# Side-chain swaps in a nanobody against a DUF4844 domain-containing protein

The target is a DUF4844 domain-containing protein from Bacteroidota.

Target sequence: MQEKLNKIVRLEALKSEPKFISNDFYTGLSCKENEEELIKELNNTIDTFIENTQDKNISEQEYQKLISECLTMFNKYNLDTEDKEYIANFFEKIMDAIELETSGGALNEWLYGFKF

Starting nanobody, numbered sequentially along the chain: QVQLVESGGGLVQAGGSLRLSCAASGFTDSGYSSAWFRRAPGKEREFVAYIRKDGRRTEYTDSVKGRFTISRDHAKNTVSLQMNSLRPEDTAVYYCAKFRLYGGGVEQYWGQGTRVTVSA

Computed backbone of the complex, before any changes:
Amino acid sequence: MQEKLNKIVRLEALKSEPKFISNDFYTGLSCKENEEELIKELNNTIDTFIENTQDKNISEQEYQKLISECLTMFNKYNLDTEDKEYIANFFEKIMDAIELETSGGALNEWLYGFKF
Amino acid sequence: QVQLVESGGGLVQAGGSLRLSCAASGFTDSGYSSAWFRRAPGKEREFVAYIRKDGRRTEYTDSVKGRFTISRDHAKNTVSLQMNSLRPEDTAVYYCAKFRLYGGGVEQYWGQGTRVTVSA
């Protein structure tokens, strides 16, 4: 119970974070026309993890499958290298929030195109 | 010219250890993530271990967790795979690979492989 609540609190905090903000390591979103849609897609991803964390004792493999499925929702955008790395890093923040140590290869497959 | 060369393979008894090494030449490997894959006789190449370009995240296939350790040495421009508690099922040709995102695509390099044979 407390473990699920802690995960949900961390996920809600991620939902509140500003997204695609430029800094010394990221120049901001390459195609700004897509910004609103991409922010919505990231927030939908977080909601998916919140819902599945609330509904049951979700397994490591089930979380890894969610990561893989949610990543496919970003395939339709024309993301450059920095944008892909930004999104992958955001998914790593989701993994940290739910205490998942490995994506089971999902992130690497999405980034590099190889089955891991 | 970019090359990845694996070394350290050989014949070992079950329960033994080997340390594989992957030397990169023709580039500085900063900015590349690294992985080991293996191909057993008659099987498809499968993932073994991964280390992110900054060294801060590793991943392993389930069958090697707790037995194999991937690491990198920036000074030597090498990536290593320490393989402990080896089993006959670990018999395969092991391949080093390096990856990065570049120019809107994926830049990748693969070695020729090093053979590991684990006898009962």

All structures and effects described here are computational predictions, not experimental measurements.

## S33→F/G104→S

In the starting binder, S33 of CDR1 hydrogen-bonds to target Y112, while G104 of CDR3 grazes target T81. In the prediction, S33→F/G104→S seems to diminish affinity sharply. No reliable pose emerges. Phenylalanine may be too bulky beside target Y112, although the second swap could contribute. The starting design stays.

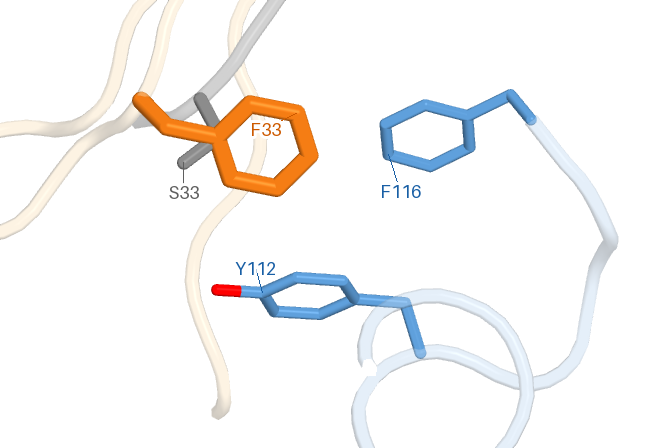
Binder S33→F near target Y112 and F116, with the old side chain gray, the new one orange and target residues blue. Dashes in these pictures mark polar contacts in a single prediction; the text follows the consensus of the predictions, so the two can differ.

## L101→I

Binder L101, in CDR3, rests against target T81, K84, L111 and Y112. L101→I is predicted to render the binder less sticky and is dropped. The variant cannot be placed with confidence. Since both residues are similarly hydrophobic, the site probably discriminates by shape.

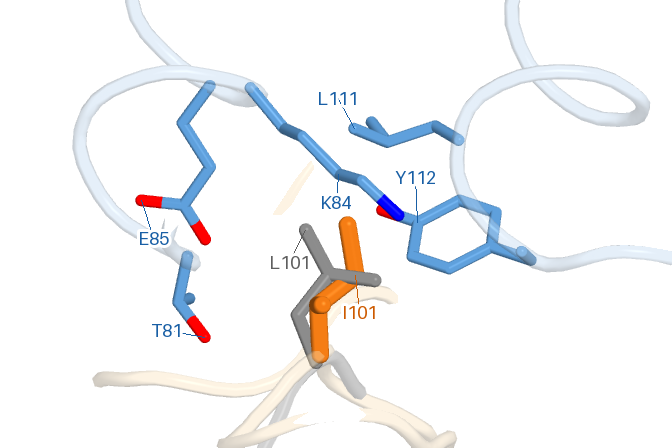
Binder L101→I among target T81, K84, E85, L111 and Y112.

## Y102→V/Q108→N

This variant changes two CDR3 residues: Y102, which brushes target T81, and Q108, which has no lasting target contact. The modelled hold is neither tighter nor looser, and the starting design is retained. Valine still brushes T81 and asparagine finds no partner, suggesting that neither original side chain contributes much.

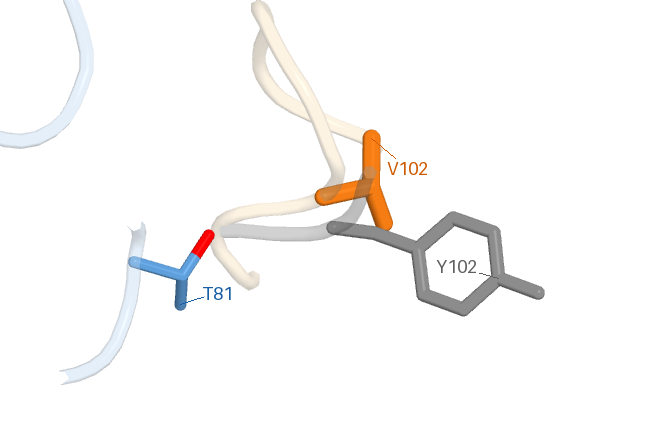
Binder Y102→V beside target T81.

## R57→K/E59→K

In CDR2, binder R57 forms salt bridges with target E92 and D96, while binder E59 hydrogen-bonds to target T102, S103 and the backbone of G105. Swapping both for lysine seems to diminish predicted affinity greatly, and neither is kept. No dependable pose results. Lysine may fail to span two carboxylates as arginine can, and it cannot replace glutamate as a hydrogen-bond acceptor.

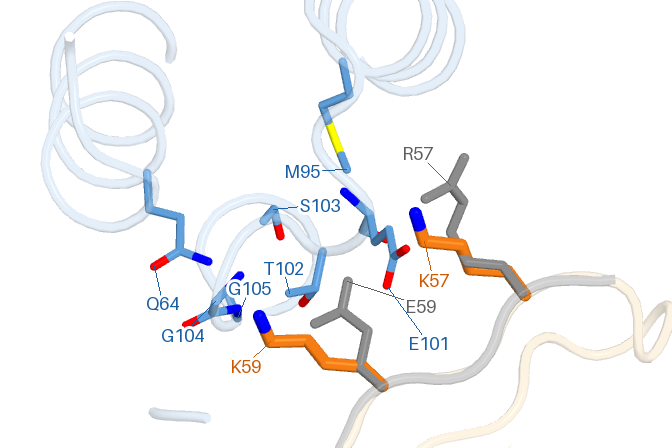
Binder R57→K/E59→K laid onto the earlier pose, with target Q64, M95 and E101 through G105.

## K53→R/Y102→R

Binder K53, in CDR2, forms a salt bridge with target E85, and binder Y102 skims target T81. Arginine at both positions renders the binder less sticky in the model, so the pair is discarded. The pose is uncertain, and because position 53 keeps its charge, the loss has no obvious explanation.

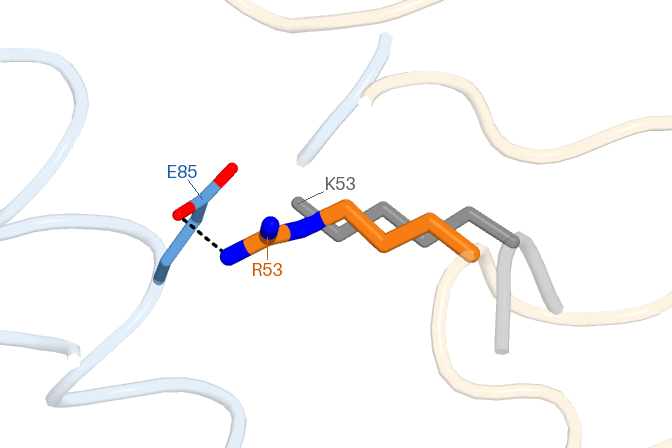
Binder K53→R beside target E85.

## R56→K/F99→W

Here lysine replaces CDR2 residue R56, which lacks a steady partner, and tryptophan replaces CDR3 residue F99, which lies against target Y112 and F114. The computed hold is looser, and the variant is set aside. Its contacts cannot be assigned, but the larger indole may fit poorly against the two target rings.

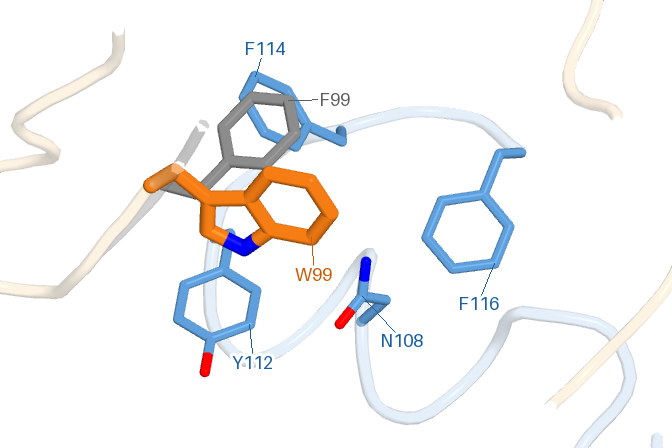
Binder F99→W with target N108, Y112, F114 and F116.

## K53→F/G104→S

Binder K53 pairs with target E85, and binder G104 only just reaches target T81. K53→F/G104→S seems to lower predicted affinity and is not adopted. There is no trustworthy pose. Phenylalanine cannot form the salt bridge, a plausible cost, though serine might also restrict the CDR3 loop.

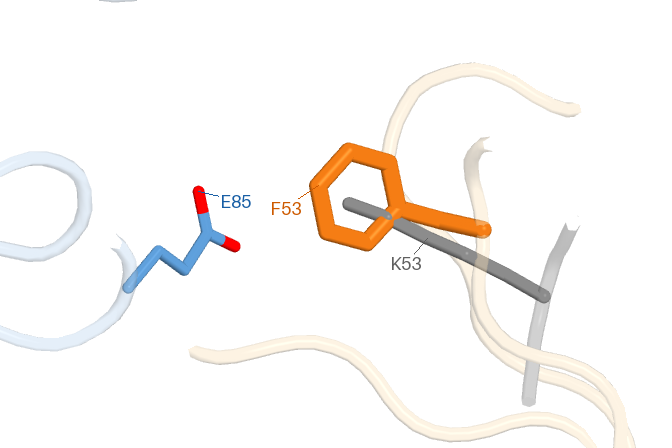
Binder K53→F beside target E85.

## G31→L/L101→F

Binder G31, in CDR1, makes no persistent contact, whereas binder L101 nestles among target T81, K84, L111 and Y112. G31→L/L101→F is expected to render the binder far less sticky, leaving the starting design in place. The complex is poorly defined. A ring may crowd the site around position 101, or CDR1 may need glycine's flexibility.

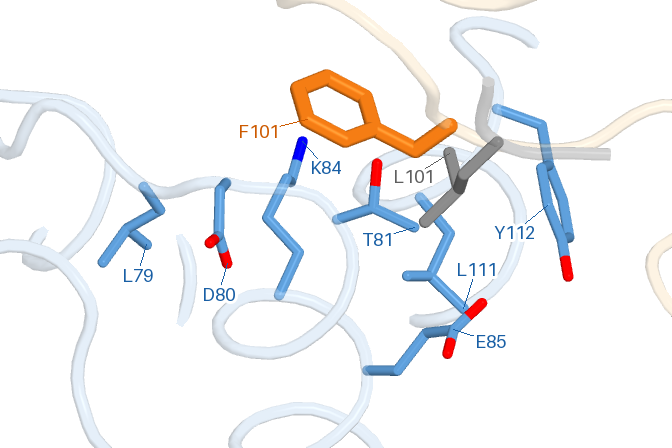
Binder L101→F among target residues including T81, K84, L111 and Y112.

## G103→Q/Q108→Y

These swaps affect CDR3 residues G103, which grazes target T81, and Q108, which has no stable contact. The predicted effect is a looser hold, and both are dropped. Binder Q103 still grazes T81, while binder Y108 meets target F114 and hydrogen-bonds to the backbone of target Y112. However, binder S33 loses its bond to Y112, so the new contacts may come at the expense of the existing fit.

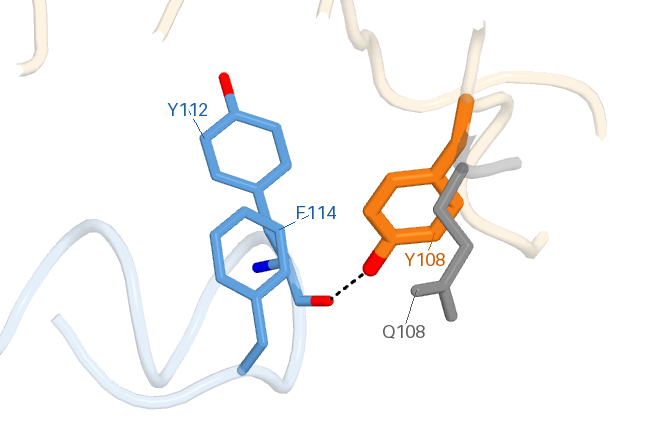
Binder Q108→Y with target Y112 and F114.

## F99→N

The ring of binder F99 sits against target Y112 and F114. F99→N seems to diminish computed affinity severely, so phenylalanine stays. No convincing pose is found. A small polar amide probably cannot cover this aromatic patch, and the earlier tryptophan variant hints that extra bulk is no help either.

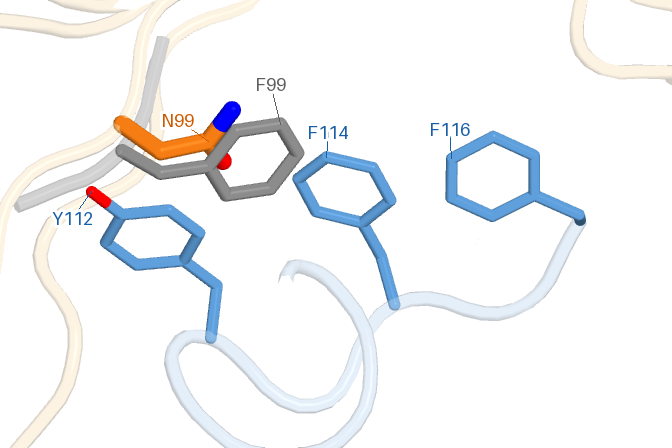
Binder F99→N near target Y112, F114 and F116.

## R52→K

Binder R52, in CDR2, lies against target E92 and forms a salt bridge with it. R52→K renders the binder stickier in the prediction, giving a new best design so far. Lysine preserves the bridge and adds a hydrogen bond to target N89. Its compact charged tip may suit the space between these partners better than a broad guanidinium group.

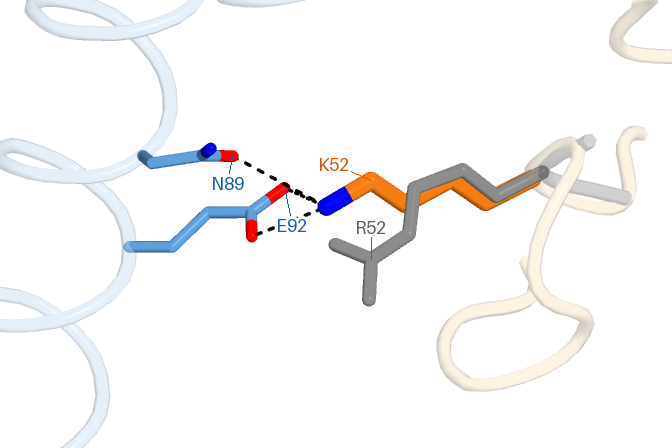
Binder R52→K with target N89 and E92.

## E59→V/L101→W

With K52 carried forward, this variant alters binder E59, which hydrogen-bonds to the target's T102 loop, and binder L101, which contacts target T81, K84, L111 and Y112. The modelled hold loosens, and neither swap is retained. Valine scarcely reaches T102, and tryptophan keeps only T81 and K84. Binder Y50 also loses its bond to target N108. These losses appear to outweigh gains elsewhere, such as binder F37 meeting target F116.

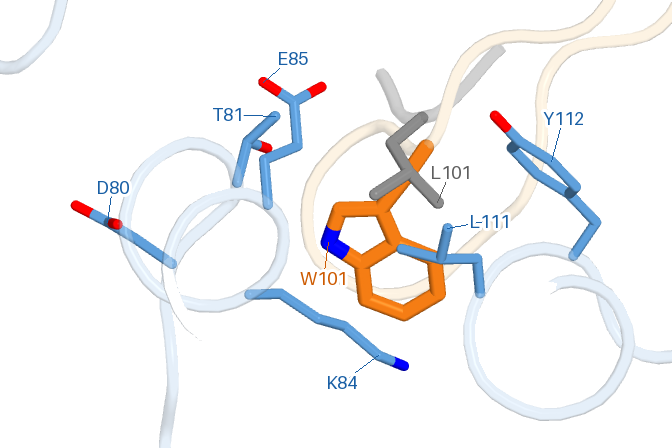
Binder L101→W among target D80, T81, K84, E85, L111 and Y112.

## T28→D/L101→P

Binder T28, in CDR1, has no regular partner, while binder L101 again lies against target T81, K84, L111 and Y112. T28→D/L101→P seems to enhance predicted affinity greatly, and both swaps join the best design so far.

Binder P101 retains contact with target L111 and Y112, and its backbone hydrogen-bonds to target T81. Binder S33 and Y50 now press against target Y112, and binder F47 against target F114. In exchange, Y50 gives up its bond to target N108 and its contact with F116, and binder E59 its bond to target S103. Proline may stiffen CDR3 in a well-fitting shape. Binder D28 makes no steady contact, but its contribution cannot be separated.

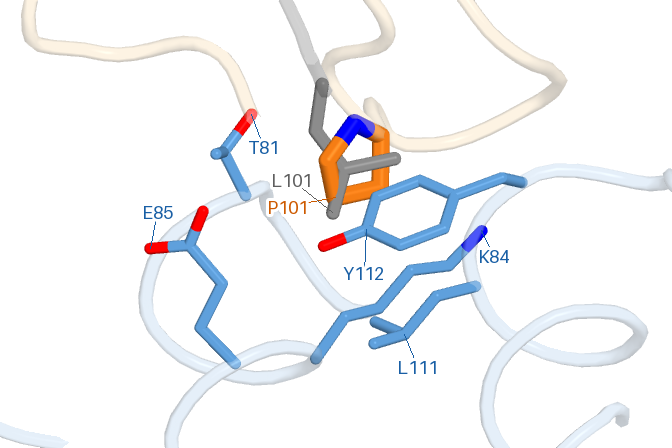
Binder L101→P among target T81, K84, E85, L111 and Y112.

## V106→Q

Binder V106, in CDR3, leans on target Y112. V106→Q is predicted to render the binder much less sticky, so valine remains. Glutamine finds no lasting contact, and binder S33 and F47 lose their packing against target Y112 and F114, respectively. Although other contacts appear, the longer, polar side chain probably unsettles this hydrophobic cluster.

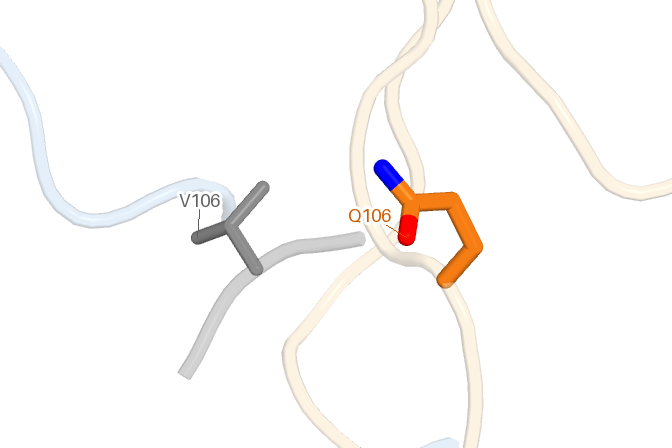
Binder V106→Q, with the old binder laid onto the new pose and no target residue near enough to draw.

## R100→G/G105→E

The changes here fall on CDR3 residues R100, lightly touching target T81 and Y112, and G105, lightly touching target K84. The computed hold is far looser, and the variant is discarded. Binder G100 has no steady contact, binder E105 merely brushes target T81, and the pose shifts, losing some packing at target Y112 and F114. Moving a glycine and making the loop more negative may together alter how CDR3 sits.

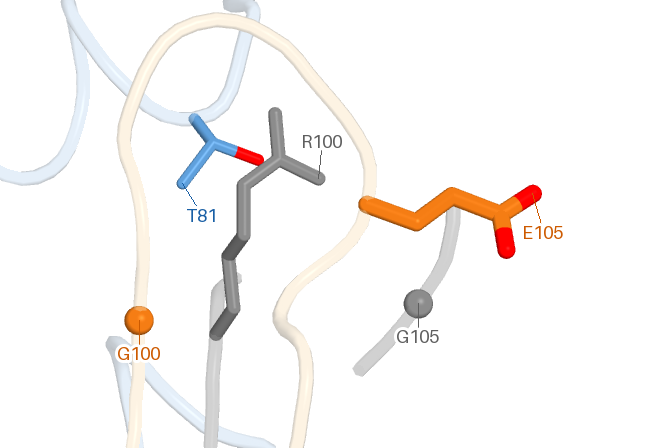
Binder R100→G/G105→E near target T81.

## Y50→T

In the best design so far, binder Y50 of CDR2 rests on target Y112. Y50→T seems to diminish modelled affinity steeply and is not kept. The variant has no reliable pose; threonine is probably too short to replace the ring's contact.

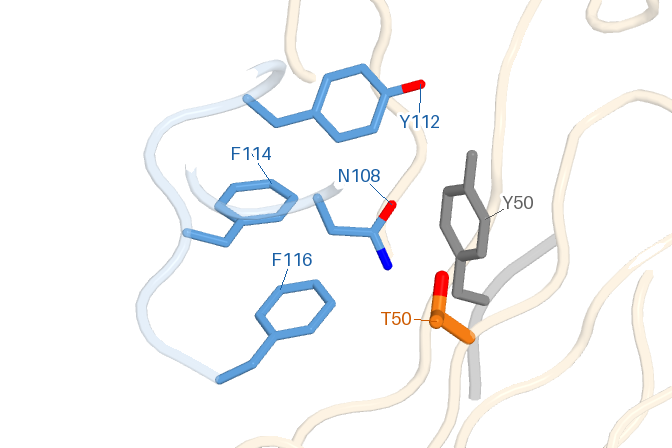
Binder Y50→T with target N108, Y112, F114 and F116.

## S33→A/Y102→V

Binder S33 both touches and hydrogen-bonds to target Y112, while the backbone of binder Y102 now bonds to target K84. S33→A/Y102→V renders the binder stickier in the model, and both swaps are kept. Alanine touches Y112 without the hydrogen bond, valine preserves the backbone bond, and binder P101 gains contact with target K84 and E85. Small size may matter more than a hydroxyl at position 33, though neither swap is tested alone.

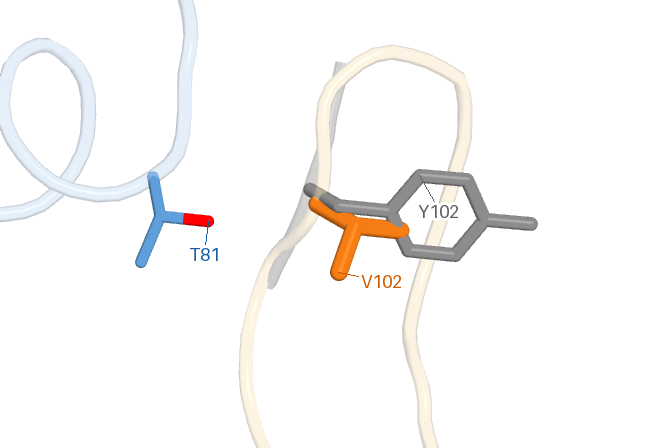
Binder Y102→V beside target T81.

## T28→D/S33→A/R52→K/L101→P/Y102→V

The best design overall combines these swaps. It has a confidently modelled interface and is predicted to bind far better than the start.

Final sequence: QVQLVESGGGLVQAGGSLRLSCAASGFDDSGYASAWFRRAPGKEREFVAYIKKDGRRTEYTDSVKGRFTISRDHAKNTVSLQMNSLRPEDTAVYYCAKFRPVGGGVEQYWGQGTRVTVSA

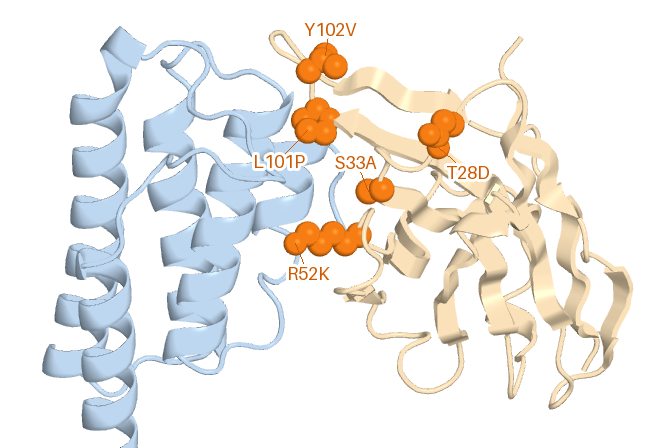
The whole final complex, with the target pale blue, the binder pale orange and side chains that differ from the start as orange spheres.

The predictions favor a binder that closely surrounds the target's aromatic Y112, F114 and F116. This means rings at binder positions 50 and 99, supported by framework F37 and F47, together with a small residue at 33 and a compact hydrophobic one at 106. Proline is the favored residue at binder position 101, at least alongside D28, with the backbones of 101 and 102 bonding to target T81 and K84.

In CDR2, the predictions favor lysines at 52 and 53 and arginine at 57, facing the target's acidic E85, E92 and D96, plus glutamate at 59 to accept a hydrogen bond from target T102. They argue against polar replacements at binder positions 99 and 106 and against shortening 50. Less directly, since the evidence comes from paired swaps, they also discourage bulky rings at 33 and 101, removing or reversing the contacting CDR2 charges, and replacing the CDR3 glycines.